The target was a GON domain-containing protein from unclassified Euryarchaeota.

Target sequence: MRMSLKAVLDEREIDPVLAGVCGIYCGTCEVYRAWVAQDRERLLEIAGARGVPVDRVLCTGCRMPGNFCFVGACPIRSCAESKGLAFCADCPEFPCAKIERAVEVAPGRVAVVQNGSRIRAIGWYAWLREQDARWRCPACHAKVAARDAACRTCGTVLGIP

Starting nanobody, numbered sequentially along the chain: EVQLVESGGGLVQTGDSLRLSCAASGSTEDIFYYAWFRQAPGKQRELVARVTKYGQTLYADFAKVRFTISRDTAKQTVYLQMSSLRPEDTAVYYCAVLTLTKNYWGQGTQVTVSS

In silico complex, binder last:
Amino acid sequence: MRMSLKAVLDEREIDPVLAGVCGIYCGTCEVYRAWVAQDRERLLEIAGARGVPVDRVLCTGCRMPGNFCFVGACPIRSCAESKGLAFCADCPEFPCAKIERAVEVAPGRVAVVQNGSRIRAIGWYAWLREQDARWRCPACHAKVAARDAACRTCGTVLGIP
Amino acid sequence: EVQLVESGGGLVQTGDSLRLSCAASGSTEDIFYYAWFRQAPGKQRELVARVTKYGQTLYADFAKVRFTISRDTAKQTVYLQMSSLRPEDTAVYYCAVLTLTKNYWGQGTQVTVSS
Repeated sequence: MRMSLKAVLDEREIDPVLAGVCGIYCGTCEVYRAWVAQDRERLLEIAGARGVPVDRVLCTGCRMPGNFCFVGACPIRSCAESKGLAFCADCPEFPCAKIERAVEVAPGRVAVVQNGSRIRAIGWYAWLREQDARWRCPACHAKVAARDAACRTCGTVLGIP
Repeated sequence: EVQLVESGGGLVQTGDSLRLSCAASGSTEDIFYYAWFRQAPGKQRELVARVTKYGQTLYADFAKVRFTISRDTAKQTVYLQMSSLRPEDTAVYYCAVLTLTKNYWGQGTQVTVSS
């Protein structure tokens, strides 16, 4: 596998927006990826599936100010902000009832307890490097979403759980 | 604690250029992102562009060709260079910065583009 010099330099800069307050990894989120890519067709598909207008399918990252969430305000984000916490994993109550409920009802948050434990163990920077390496197509190394059955760049069938 | 002061807004004609500035002061070492948002009357606030402390940029689709975000790290200032302005760009433009724990907003600067 060959990486360009530009790709190597980009790996030295970690984007903390990808690490949601609760432990979600935005790099695999279908909404975030579609919005960042300005993928109008994908945004329309998401809007149709969720029963919301497409202009409501806006995601600048769970950490960015002005983030739109089509299900309304996020109590988990609000709680962490009120406590001055960068991550729920830094809270002495983690995993709290809000986090446990989110794991149960939100498909995008199934791994946040595991992620939070890992962030606590190795720090958010090292955790983001692990996630970047994990969520790539084994054939073409393009970034993939957690729910992709196949790489959208090269068509390779993905077995990522 | 971060304080933000925006400037550079005003009334211009279609096709004109404007440069918005946002000076950050206080605990600026913890800032990871500088961003510009805008809010037109009756619309939701929307991201225009952001830049990380390392220079990585992201633009909304409407801004990709006509607007440029940049930083002067010595002055702790972020800029938005707007070119080929259209009446649709009329909005209050807000500077925002992010640390890992807090988001800070400027007061907003009005940009009005007449035909």

All structures and binding changes here were computed rather than measured, and each outcome reflects how a predictive model rated the variant's interface.

## Step 1: positions 33, 100 and 101

The binder took Y to G at position 33, L to R at 100 and T to S at 101. In CDR1, Y33 had hydrogen-bonded to target D15 and the V17 backbone, and lay against P16, V17 and M64. In CDR3, L100 had touched target R63 and W124, and T101 had touched G84 and A86. Predicted affinity fell sharply, and the variant could not be placed reliably. No single substitution could be blamed.

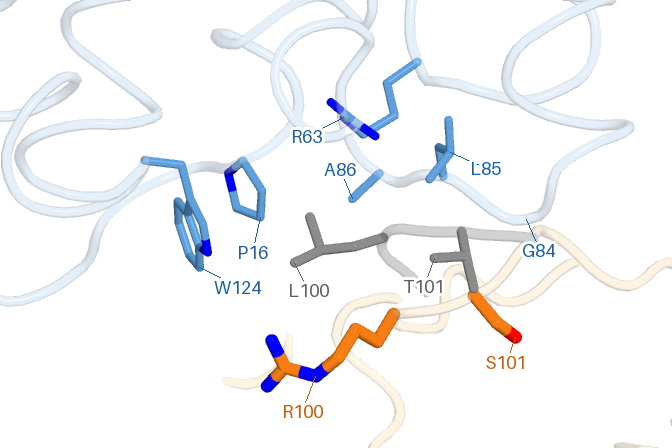
L to R at position 100 and T to S at 101, overlaid on the earlier pose near target R63, A86 and W124, with old side chains gray, new ones orange and target residues blue. Throughout, dashed lines are the polar contacts of just the one model drawn; the text goes by what most predictions agree on, which may be fewer bonds.

## Step 2: position 58

L to M at position 58 changed a CDR2 residue resting against target W35 and V36. The variant scored below the incumbent, still the starting design. Its pose was too uncertain to show why.

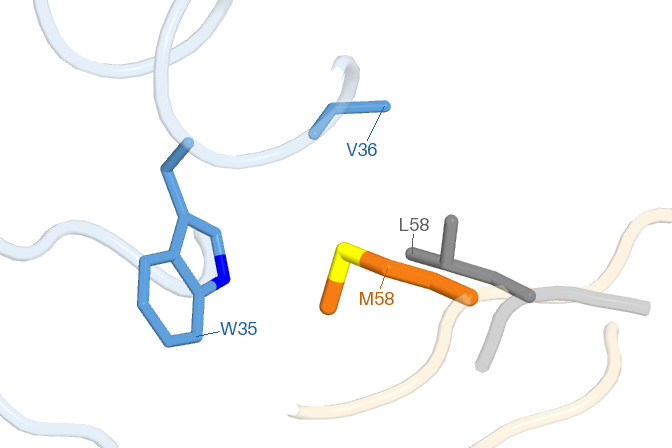
L to M at position 58, beside target W35 and V36.

## Step 3: positions 50, 52 and 100

R to Y at position 50, T to Y at 52 and L to F at 100 came together. Binder R50 had formed a salt bridge with target D15, T52 had grazed E13, and L100 had met R63 and W124. Predicted affinity was much lower, with no dependable pose. Crowding by the rings or loss of the charge may have contributed.

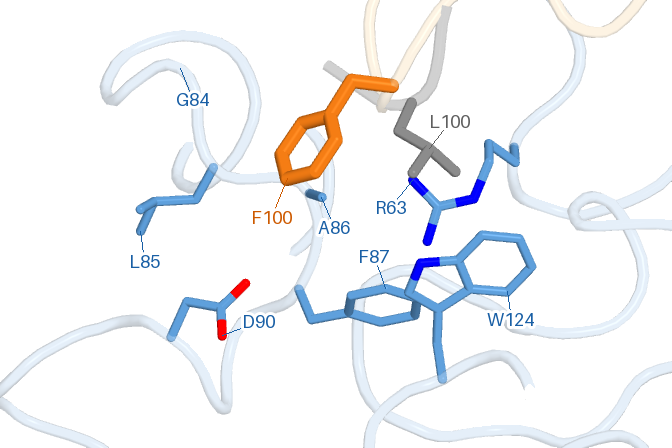
L to F at position 100, overlaid on the earlier pose near target R63, F87 and W124.

## Step 4: positions 32, 58 and 100

This step combined F to D at position 32, L to I at 58 and L to M at 100. The old residues had touched target P16 and W124, W35 and V36, and R63 and W124, respectively. Predicted affinity was essentially unchanged, and the incumbent stayed. Binder D32 lost target W124, I58 kept leucine's partners, and M100 also reached F87, so gains and losses may have cancelled.

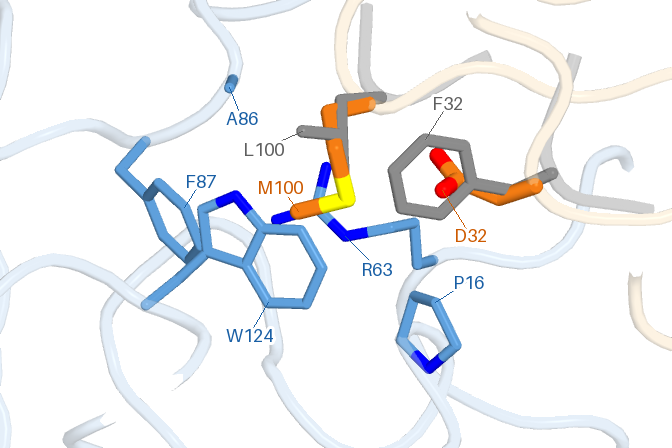
F to D at position 32 and L to M at 100, with target P16, R63, F87 and W124.

## Step 5: position 50

R to K at position 50 replaced the arginine that paired with target D15 and touched M64. This was predicted to diminish binding greatly, and no convincing pose emerged. Positive charge alone evidently did not suffice, perhaps because lysine lacks arginine's flat, branched hydrogen-bonding group.

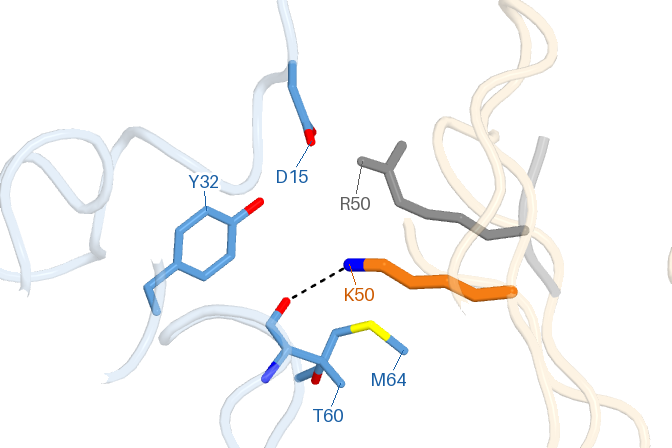
R to K at position 50, near target D15, Y32, T60 and M64.

## Step 6: position 33

Y to R at position 33 exchanged the ring lying among target D15, P16, V17 and M64. Predicted affinity decreased steeply, leaving the pose unresolved. A long, charged side chain may have suited this largely nonpolar patch poorly, even with D15 nearby.

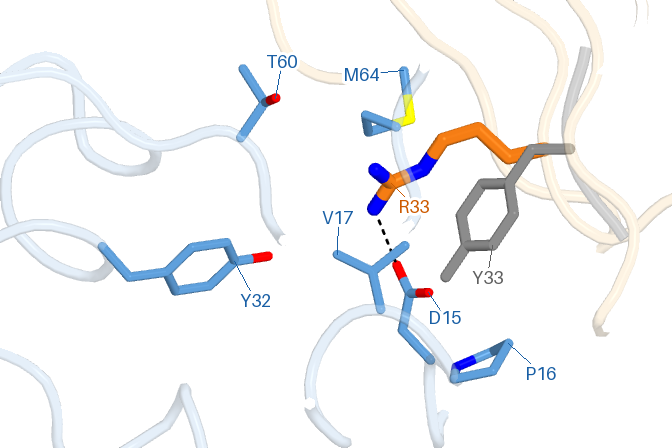
Y to R at position 33, among target D15, P16, V17 and M64.

## Step 7: position 32

F to Y at position 32 added a hydroxyl to the ring touching target P16 and W124. Predicted affinity rose, and the variant became the incumbent. Tyrosine kept the same partners, so the contacts did not explain the gain.

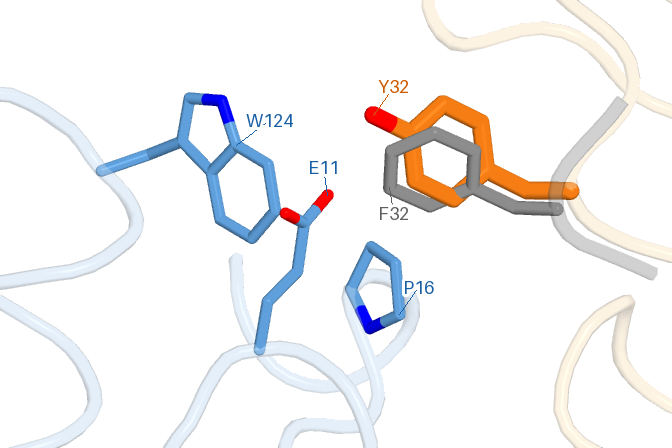
F to Y at position 32, with target E11, P16 and W124.

## Step 8: position 58

L to N at position 58 put an amide where leucine had met target W35 and V36. Predicted affinity was lower than the incumbent's. Binder N58 hydrogen-bonded to the target V36 backbone and binder D61 paired with target R40, but binder Y33 lost its P16 contact and its bond to V17. The two sites may have favored slightly different seatings.

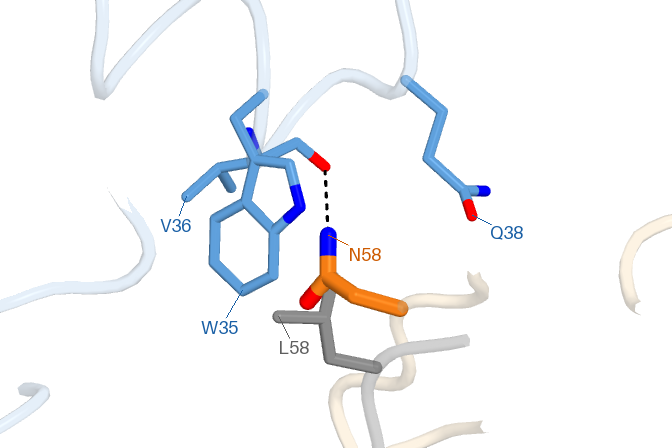
L to N at position 58, beside target W35, V36 and Q38.

## Step 9: positions 33, 58 and 98

Y to N at position 33 and L to M at 98 accompanied L to N at 58. Binder Y33 had spanned target D15 to V17 and M64, L98 had touched R63 and M64, and L58 had met W35 and V36. Predicted affinity increased greatly, and all three substitutions were carried forward.

The smaller N33 still bonded to target D15, M98 extended to V17, and N58 bonded to the backbone of W35 and V36. Binder D61 paired with target R40, and binder N103 bonded to the R63 backbone. Since asparagine at 58 had scored lower alone, the changes at 33, 98 or both probably let it settle.

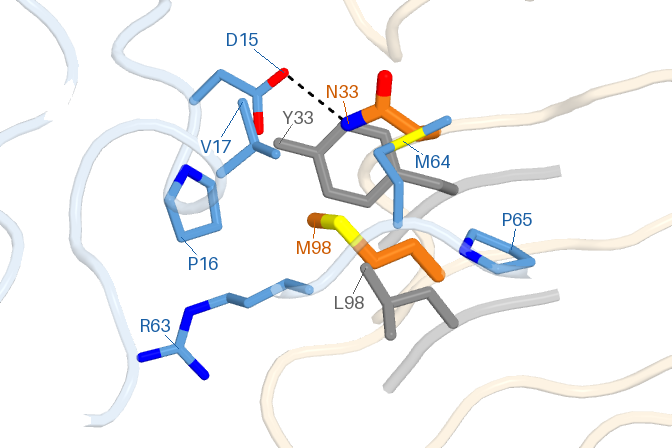
Y to N at position 33 and L to M at 98, with target D15, V17, R63 and M64.

## Step 10: positions 50, 54 and 100

Next came R to W at position 50, Y to N at 54 and L to M at 100. Binder R50 had engaged target D15, W35 and M64, Y54 had touched E13, and L100 had met P16, R63 and W124. The variant scored far below the incumbent. Tryptophan gave up the D15 salt bridge, and binder N58 lost hold of target V36. Given step 5, losing arginine was a likely contributor.

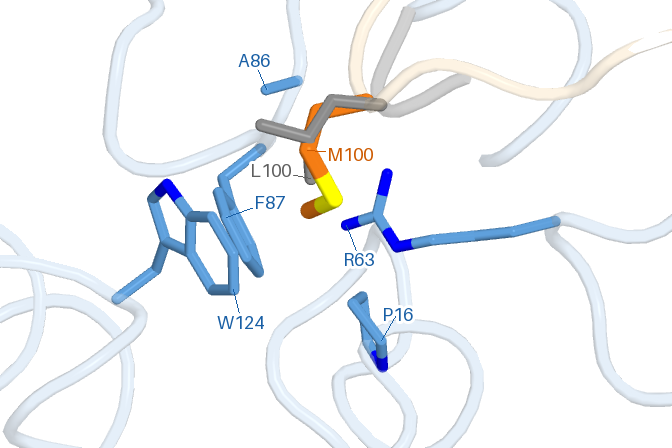
L to M at position 100, near target P16, R63, F87 and W124.

## Step 11: position 58

N to Y at position 58 replaced the amide bonded to the backbone of target W35 and V36. Predicted affinity fell a long way. Tyrosine bonded to target D15 instead, and binder D61 lost its salt bridge with R40. The ring was probably too large to occupy asparagine's place.

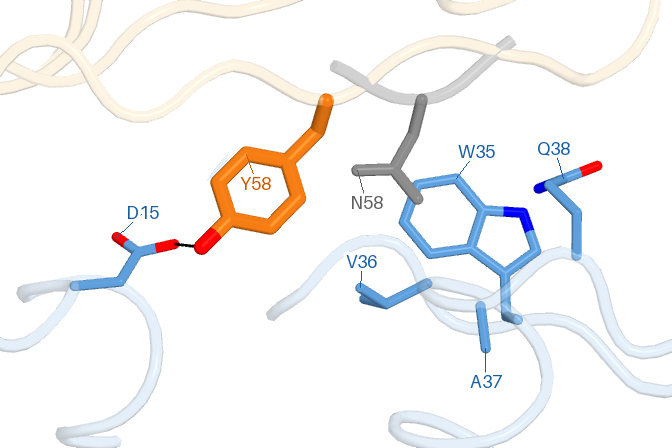
N to Y at position 58, with target D15, W35 and V36.

## Step 12: position 54

Y to R at position 54 altered a CDR2 residue lying against target E13. The substitution was predicted to boost binding and joined the incumbent. Arginine formed a salt bridge with target E11, bonded to its backbone and touched D15, so its charge plausibly complemented this acidic stretch.

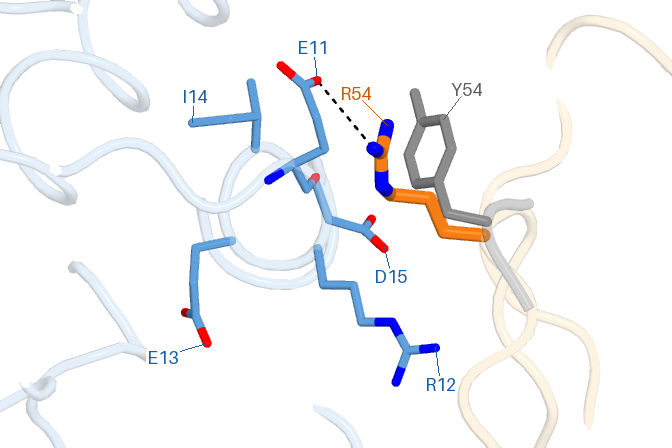
R in place of Y at position 54, along target E11 to D15.

## Step 13: position 58

N to L at position 58 restored the starting residue where asparagine had touched target W35 and V36 and bonded to the V36 backbone. Predicted affinity was far lower. Leucine kept the nonpolar contacts but could not make the hydrogen bond, which apparently mattered in this background. Binder R50, which in the incumbent had turned to target Y32 and W35, returned to D15 without making up the loss.

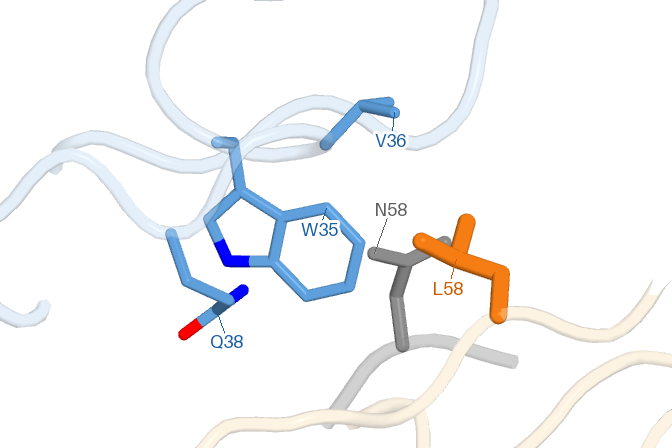
N to L at position 58, beside target W35, V36 and Q38.

## Step 14: position 100

L to Y at position 100 enlarged the residue nestled among target R63, A86 and W124. Predicted affinity decreased markedly, and the variant had no trustworthy pose. The site may have lacked room for a rigid ring.

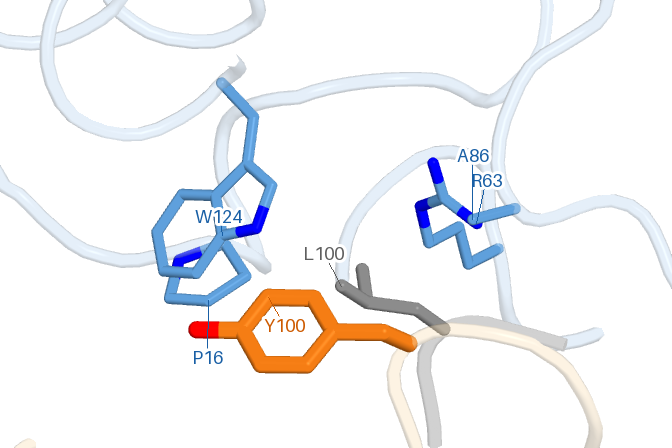
L to Y at position 100, overlaid on the earlier pose near target R63, A86 and W124.

## Step 15: position 32

Y to N at position 32 removed the binder's ring from beside target P16. The variant scored below the incumbent. Asparagine still touched P16, but binder R50 lost target Y32 and T60, and binder R54 lost some contact with E11. The tyrosine may have helped seat the binder, though aspartate had been tolerated in the combination of step 4.

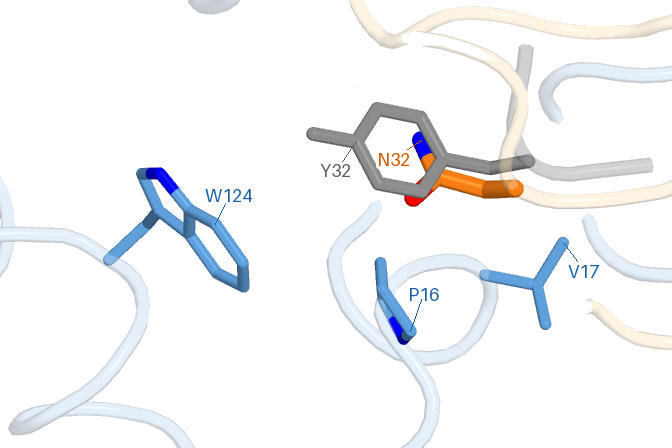
Y to N at position 32, near target P16, V17 and W124.

## Step 16: position 100

L to V at position 100 shortened the side chain meeting target R63, A86 and W124. Predicted affinity fell heavily. Valine kept the backbone bond to R63 and still touched W124, but traded its other R63 and A86 contacts for P16 and F87, while binder N33 lost target V17. A shorter residue, branched nearer the backbone, probably fitted the site less well.

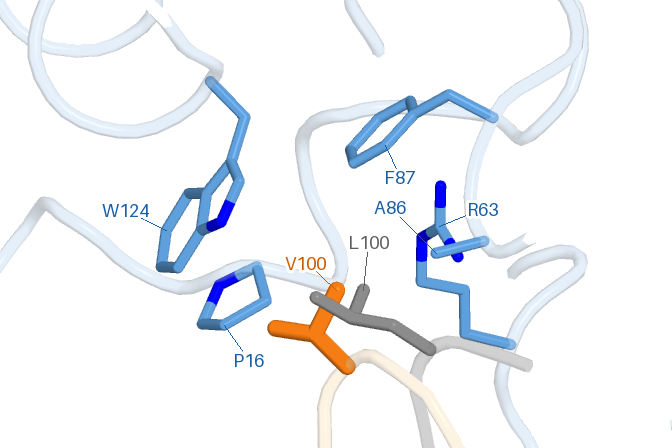
L to V at position 100, with target P16, R63, A86, F87 and W124.

## Step 17: positions 58, 59 and 100

The substitutions were N to T at position 58, Y to F at 59 and L to M at 100. Binder N58 had held target W35 and V36, the Y59 backbone had bonded to W35, and L100 had met R63, A86 and W124. Predicted affinity was much lower. The pose shifted, with T58 making no consistent contact and F59 only brushing target Q38. Losing the hold on W35 and V36 was a plausible cause, though no substitution was isolated.

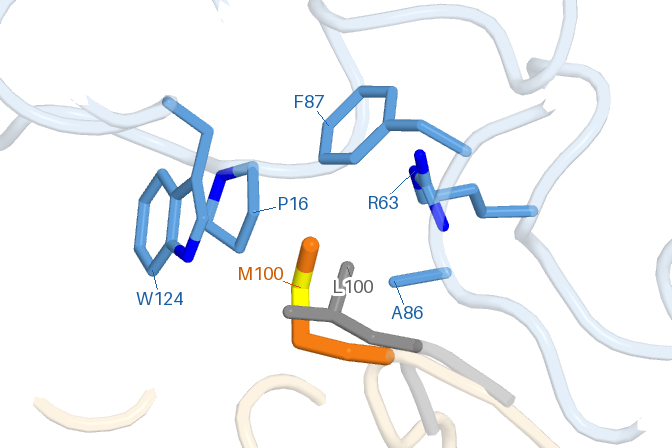
L to M at position 100, among target P16, R63, A86, F87 and W124.

## What the predictions favor

The best design came from step 12 and scored far above the start, with a confidently modelled interface. It carried F to Y at position 32, Y to N at 33, Y to R at 54, L to N at 58 and L to M at 98.

Final sequence: EVQLVESGGGLVQTGDSLRLSCAASGSTEDIYNYAWFRQAPGKQRELVARVTKRGQTNYADFAKVRFTISRDTAKQTVYLQMSSLRPEDTAVYYCAVMTLTKNYWGQGTQVTVSS

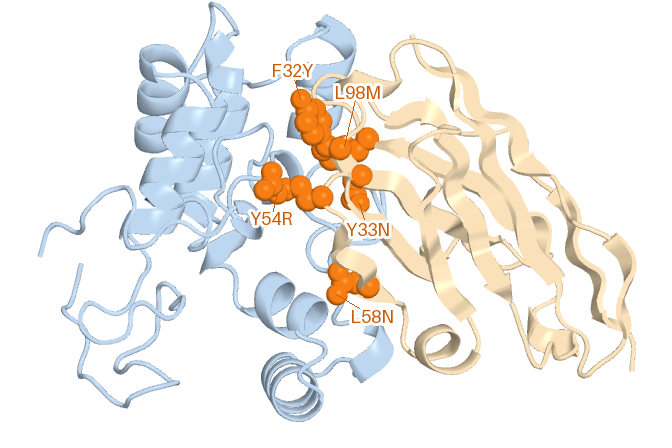
The whole final complex, with the target pale blue, the binder pale orange and side chains that differ from the start as orange spheres.

Against this target, the predictions favor asparagine at binder position 58, bonding to the V36 backbone, provided it comes with N33 and M98 against target V17 and M64. They favor arginine at 54 for the acidic stretch around target E11, and arginine at 50, which ended up against target Y32, W35 and T60. Tyrosine is preferred at 32 beside target P16, and leucine at 100 among R63, A86 and W124. Binder F37 and W105 against target P65, and binder D61 paired with R40, also contribute contacts but were never varied.

The predictions argue against replacing R50, even with lysine, against arginine at 33, and against tyrosine or valine at 100. Once N33 and M98 are in place, they also disfavor leucine or tyrosine at 58, a position whose preferred side chain depended on the rest of the interface.